Student: What is the target?

Tutor: A HEAT repeat domain-containing protein from an Acidobacteriota bacterium, possibly just one domain of it. The site is a largely helical surface toward its N-terminus.

Student: Here is the target sequence: MTWTGQLDQPSGEVVAALLDALMHDPNVNVRLATIDALERFATREEVKRGTIQAVQRQPSPLVQIALIDFMVKTNERESVPALQRLAMDPQVNDAVRARAAWGLQQLG

And the starting minibinder, 66 residues long: SSIFAGMSPEEMRDFVLVLIAWLDALEGGERAEREFRRRLRRFRRTHPALYERLRELFERLLAELQ

The two are predicted to dock like this:
Amino acid sequence: MTWTGQLDQPSGEVVAALLDALMHDPNVNVRLATIDALERFATREEVKRGTIQAVQRQPSPLVQIALIDFMVKTNERESVPALQRLAMDPQVNDAVRARAAWGLQQLG
Amino acid sequence: SSIFAGMSPEEMRDFVLVLIAWLDALEGGERAEREFRRRLRRFRRTHPALYERLRELFERLLAELQ
Repeated sequence: MTWTGQLDQPSGEVVAALLDALMHDPNVNVRLATIDALERFATREEVKRGTIQAVQRQPSPLVQIALIDFMVKTNERESVPALQRLAMDPQVNDAVRARAAWGLQQLG
Repeated sequence: SSIFAGMSPEEMRDFVLVLIAWLDALEGGERAEREFRRRLRRFRRTHPALYERLRELFERLLAELQ
């Protein structure tokens, strides 16, 4: 038995699985549930990077809005460039653009 | 590589729900722990081959609750 992360190792694998589900699970409700669960690990670099990647790649505006809310709630300032891109893109869903603009003001 | 490789959509959903229940059990009391164990037993019954593939992970998750 090692001391180097017995408690952290299972959580690392679980975080990886949740991020994978966020990116690939076909069920919107599963993806929304992973966002809620990831809040517990919001300070981890892999969560920051994974949620930033996800918000730009989601096909569902509902999941995008939930990710923006997550980023504001967890004060994820590394998301600002992605939110700027979303807020300025005329091809992005209107509600997502508005929520991204709001998120920028909250993180600013 | 994806931990979800080769899973059906139903297997993936059920597995993620087990992981979420485990996270709740880490923060919750006896009720959340009982719910996690109940879901894990149901998962094993429903997806026995997948359970065996993930057995070492599940054993570590259970050990975290000890």

Tutor: Every structure and outcome here is a prediction, with no binding measurements behind it. The starting design, our first parent sequence, has no reliable placement on the target.

Student: Is the variant with F4H, I20M, E27K and E64K predicted to be the better binder?

Tutor: No, predicted worse. These changes span the binder's opening loop and helices 1 and 3. Neither design docks convincingly, so contacts cannot explain the difference.

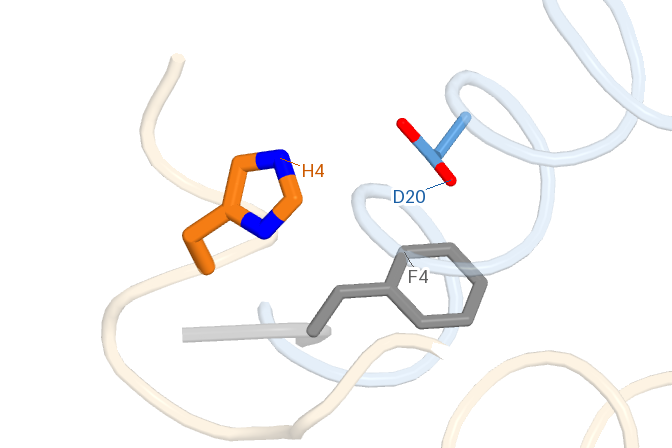
F4H near target Asp20, with the old binder laid onto the new pose; old side chains are gray, new ones orange and target residues blue. Throughout, dashed lines are the polar contacts of just the one model drawn; the text counts only contacts that most of the models share.

Student: If M12K, L19V, A49D and L57F were made, would binding suffer?

Tutor: No, predicted binding improves, and a defined pose appears. In binder helix 1, Lys12 forms a salt bridge with target Asp20, and Val19 rests against target Val14. In helix 3, Phe57 meets target Glu13, while Asp49 makes no lasting contact. No single change can take the credit, and all four enter the parent sequence.

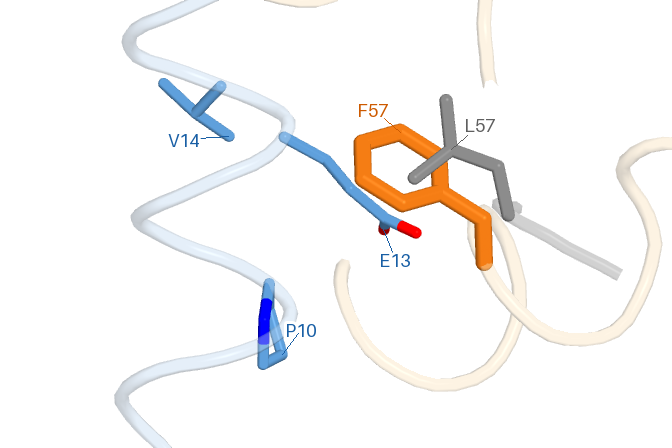
L57F with target Pro10, Glu13 and Val14.

Student: Before I order I3V, F4V and L23Y, do they hurt binding?

Tutor: Yes, predicted binding suffers, and the pose becomes uncertain. In the parent sequence, loop residue Ile3 touches target Glu13, and Phe4 covers target Ala16, Ala17 and Asp20. Leu23, in helix 1, nestles against target Val14, Arg40 and Phe41. Smaller loop residues or a bulkier tyrosine could be responsible.

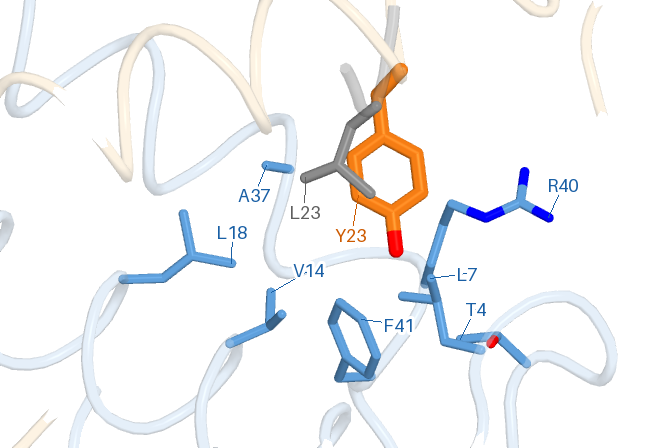
L23Y with target Val14, Leu18, Arg40 and Phe41.

Student: Does the variant with F15L, L17W, E27A and E64D lose affinity?

Tutor: Yes, predicted affinity falls. Binder Trp17 extends a faint contact with target Val30 into packing with Val30 and Ala33. But position 15 releases target Ala17, position 27 loses its salt bridge to target Arg40, and position 64 no longer grazes target Leu7. Binder Ile20 also leaves target Leu18. The losses apparently outweigh the gain.

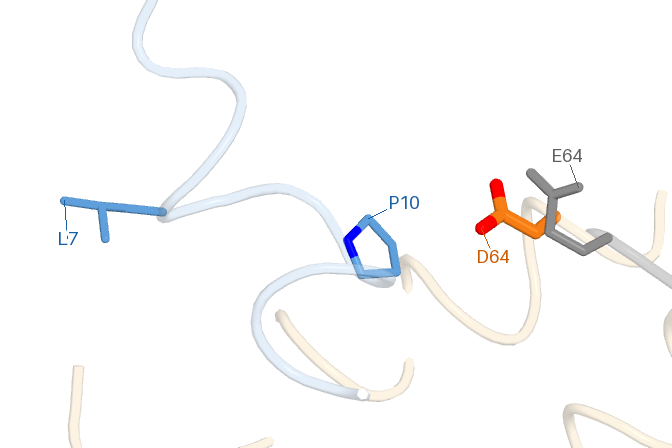
E64D with target Leu7 and Pro10.

Student: Is R60M predicted to bind better?

Tutor: No, predicted worse. Either side chain at this helix 3 position lies against target Pro10, and binder Leu26 even gains target Trp3. The contacts don't explain the drop, though losing a positive charge may matter.

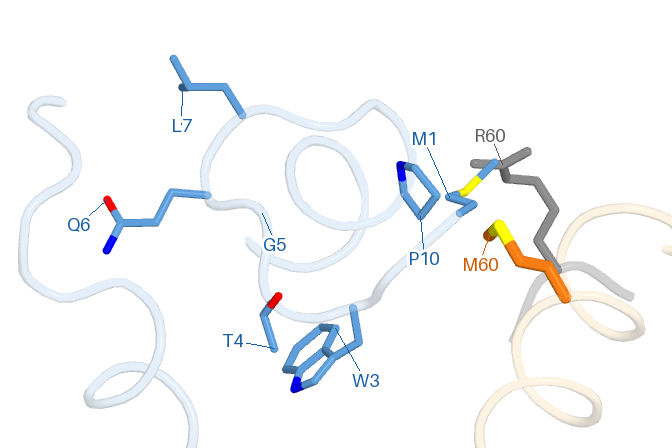
R60M with target Trp3, Leu7 and Pro10.

Student: Would binding suffer with L23F, E27R and R60F?

Tutor: Yes, severely, in the prediction. No trustworthy pose remains. The changes enlarge binder Leu23, replace the acid paired with target Arg40 with a potentially repelling charge, and remove the arginine beside target Pro10. Their effects cannot be separated.

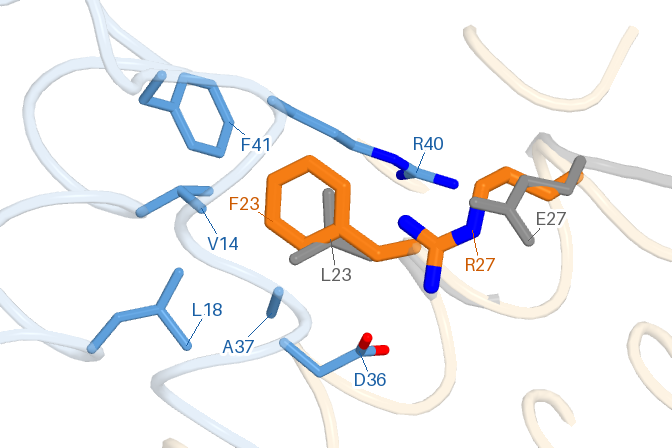
L23F and E27R near target Val14, Arg40 and Phe41, with the variant laid onto the earlier pose.

Student: Before R13T goes on the order sheet, does it hurt?

Tutor: No, it is predicted to help greatly. In binder helix 1, Arg13 only brushes target Asp25, Asn27 and Val30, whereas Thr13 hydrogen-bonds to Asp25. Binder Val16 also gains target Leu18, and Phe57 gains target Pro10. A short hydroxyl-bearing side chain plausibly lets the helix seat better. The parent sequence now includes it.

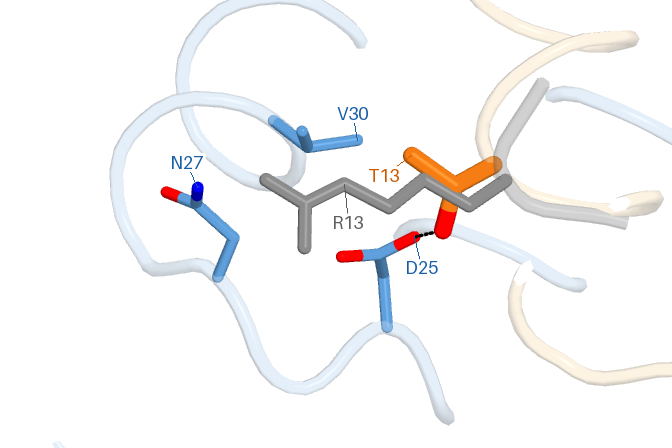
R13T with target Asp25, Asn27 and Val30.

Student: Do K12I, V19I, L23A and E64L cost affinity?

Tutor: Yes, a large predicted loss, with no dependable pose. Isoleucine cannot keep binder Lys12's salt bridge to target Asp20, and alanine probably leaves a gap where Leu23 sits. Binder Val19's contact with target Val14 and Glu64's slight one with target Gln9 are also altered, so the cause is uncertain.

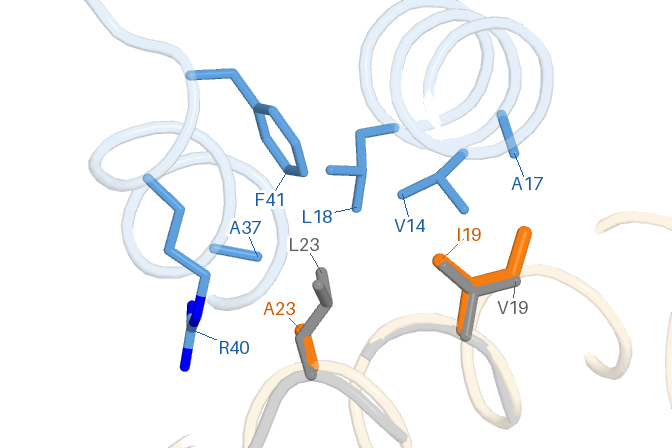
L23A and V19I near target Val14, Leu18 and Phe41, with the variant laid onto the earlier pose.

Student: Is the variant with F4V, E27D and R39K predicted to be better?

Tutor: Yes, predicted better. Binder position 4 trades target Ala16 for Asp20 while keeping Ala17, and Lys12 lies closer against that aspartate. The shorter binder Asp27 retains the bridge to target Arg40. Position 39, in helix 2, has no stable contact either way. All three join the parent sequence, although which one helps is unresolved.

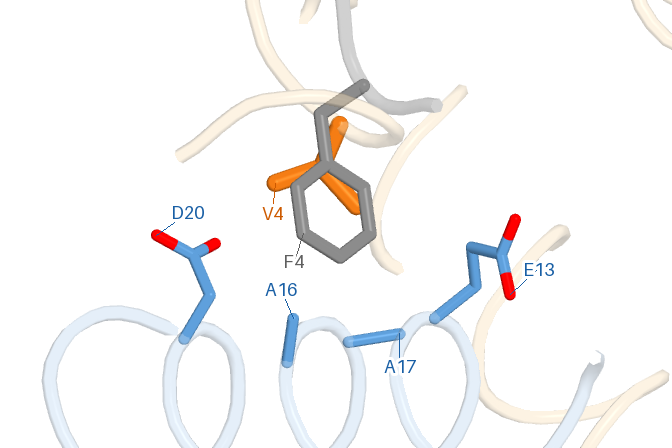
F4V with target Ala16, Ala17 and Asp20.

Student: Would binding suffer with L23Y alone?

Tutor: Yes, predicted binding drops sharply, and the pose shifts. Tyrosine touches target Ala37 and Arg40 but gives up Val14 and Phe41. Binder Lys12 loses its packing with target Asp20, Val16 leaves target Leu18, and Asp24 loses its bridge to target Arg40. The ring seems too bulky here.

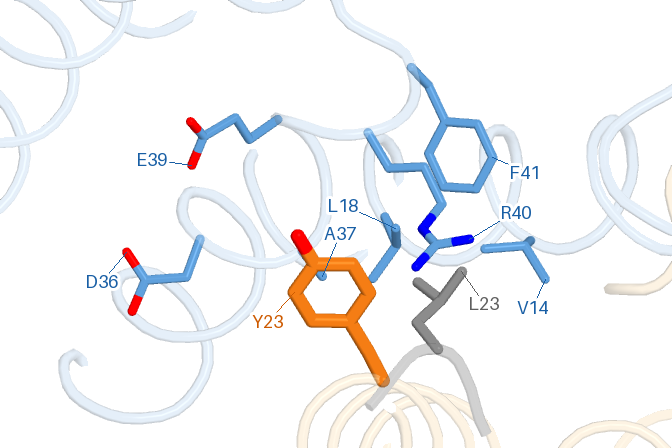
L23Y with target Val14, Ala37, Arg40 and Phe41.

Student: Before I order I20R, does it hurt binding?

Tutor: Yes, badly, by prediction, and the docking becomes unreliable. Ile20, in binder helix 1, fits against target Leu18, Ala33 and Thr34. That largely nonpolar patch probably cannot accommodate a long, charged side chain.

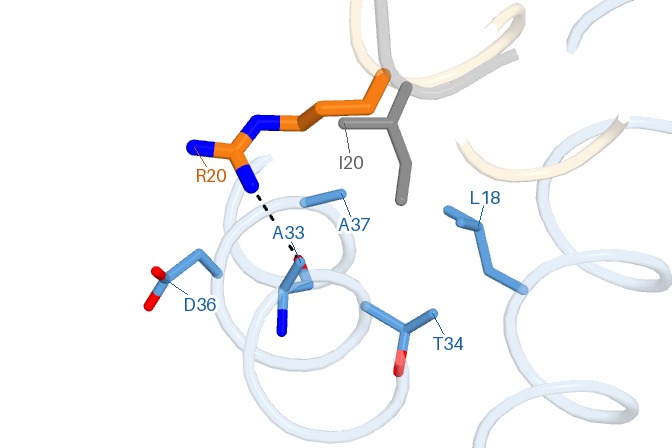
I20R with target Leu18, Ala33 and Thr34.

Student: Does the variant with I20L, D24K and E64T lose affinity?

Tutor: No, predicted affinity is about the same. Binder Leu20 keeps target Leu18 and Ala33, though not Thr34. Lys24 drops the bridge to target Arg40, and Thr64 exchanges a hydrogen bond and packing with target Trp3 for a glancing touch on Gln6. Binder Val16 also loses target Ala17. These contacts look dispensable, but the parent sequence stays.

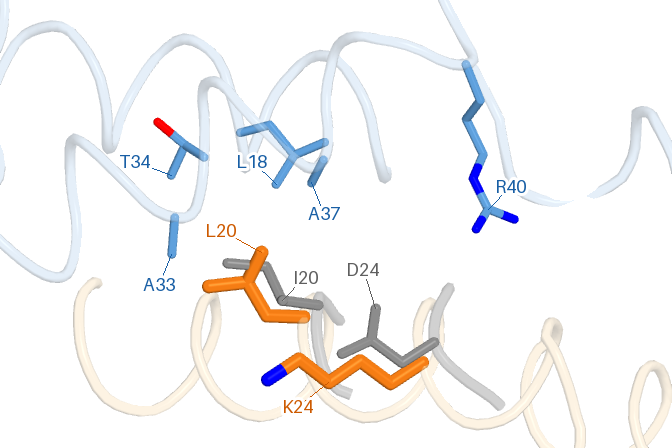
I20L and D24K with target Leu18, Ala33, Thr34 and Arg40.

Student: Is the variant with F15R, W22I, L26Q and L61F predicted to be better?

Tutor: No, predicted far worse. In binder helix 1, Arg15 only skims target Ala17, and Ile22 loses the tryptophan's hold on target Leu7 and Val14. Loop residues 3 and 4 lose their contacts too. Binder Gln26 and Phe61, formerly marginal positions, settle against target Trp3, with Phe61 also reaching Val14, but apparently cannot compensate.

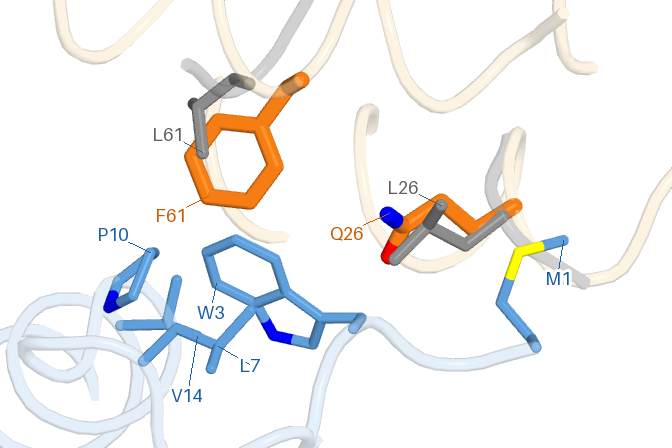
L61F and L26Q with target Trp3, Leu7 and Val14.

Student: Would binding suffer with F15V, R60F and L61R?

Tutor: Yes, heavily, in a different predicted pose. Binder position 15 moves from target Ala17 to Val14. Position 60 exchanges the salt bridge it now has to target Glu13 for contact with Leu7, and position 61 drifts from target Pro10 toward Ser11 and Phe41. Losing the aromatic ring or the bridge could contribute.

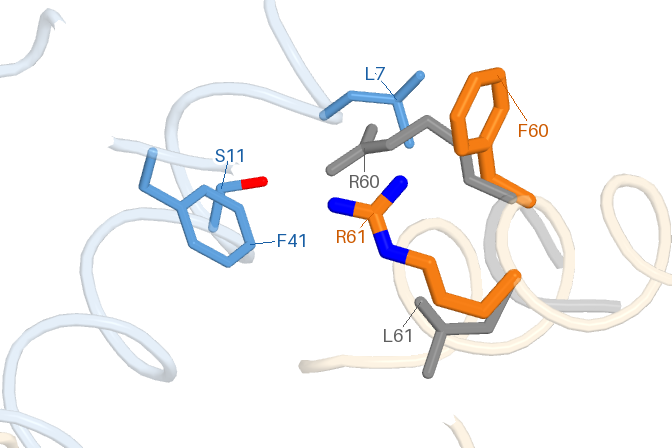
R60F and L61R with target Leu7, Ser11 and Phe41, with the old binder laid onto the new pose.

Student: Before I order L23F alone, does it hurt?

Tutor: Yes, predicted binding suffers greatly. Phenylalanine keeps leucine's partners and adds target Ala37, yet binder Val16 and Ile20 both lose target Leu18, and Asp24 loses target Arg40. The ring may wedge the helix away, suggesting that tyrosine's problem goes beyond its hydroxyl.

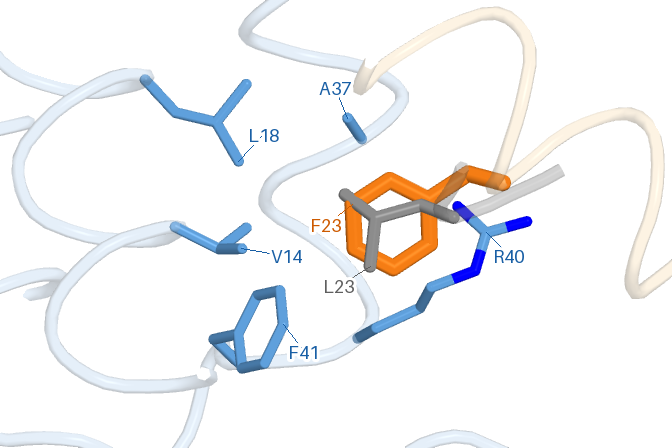
L23F with target Val14, Leu18, Ala37, Arg40 and Phe41.

Student: Do V19I, D24K, E30P and E35R cost affinity?

Tutor: No, predicted affinity is roughly preserved. Binder Ile19 keeps target Val14, while Lys24 again loses target Arg40 and Val16 loses target Ala17. Positions 30 and 35, in helix 2, make no persistent contact before or after. The parent sequence is unchanged.

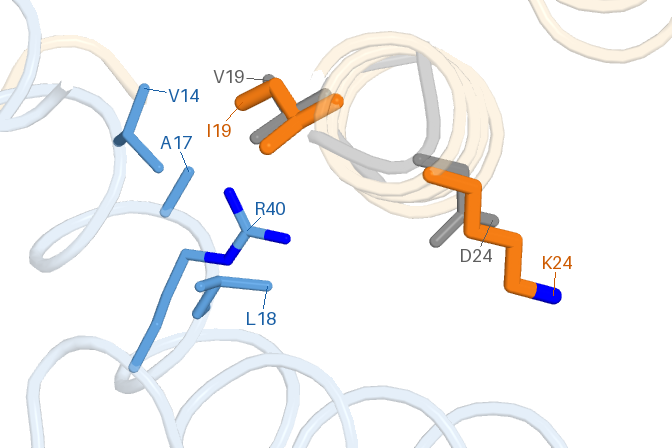
V19I and D24K with target Val14, Ala17, Leu18 and Arg40.

Student: Which design comes out best overall?

Tutor: The one carrying F4V, M12K, R13T, L19V, E27D, R39K, A49D and L57F. It is predicted to be far better than the start, with a confidently modelled interface: SSIVAGMSPEEKTDFVLVVIAWLDALDGGERAEREFRRKLRRFRRTHPDLYERLREFFERLLAELQ

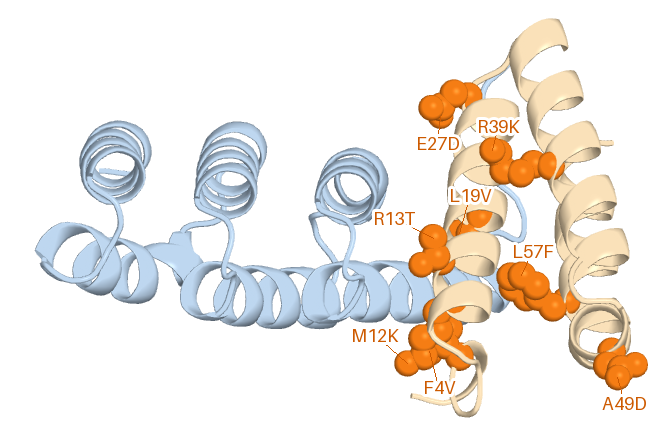
The final complex, with the target pale blue, the binder pale orange and side chains that differ from the start as orange spheres.

Student: So what does this target want from a binder?

Tutor: The predictions favor a helix laying aliphatic side chains at binder positions 16, 19, 20 and 23 along target Val14, Leu18 and their neighbors. The clearest evidence supports Thr13 bonding to target Asp25, leucine rather than an aromatic at 23, and a nonpolar residue rather than arginine at 20. Arg60, near target Glu13, is also preferred to methionine.

Combined changes suggest keeping binder aromatics at 15, 22 and 57, Lys12 opposite target Asp20, and an acid at 27 opposite target Arg40. Binder positions 24 and 64 appear more forgiving. Avoid adding bulk just to gain a contact, since it can cost the fit elsewhere along the helix.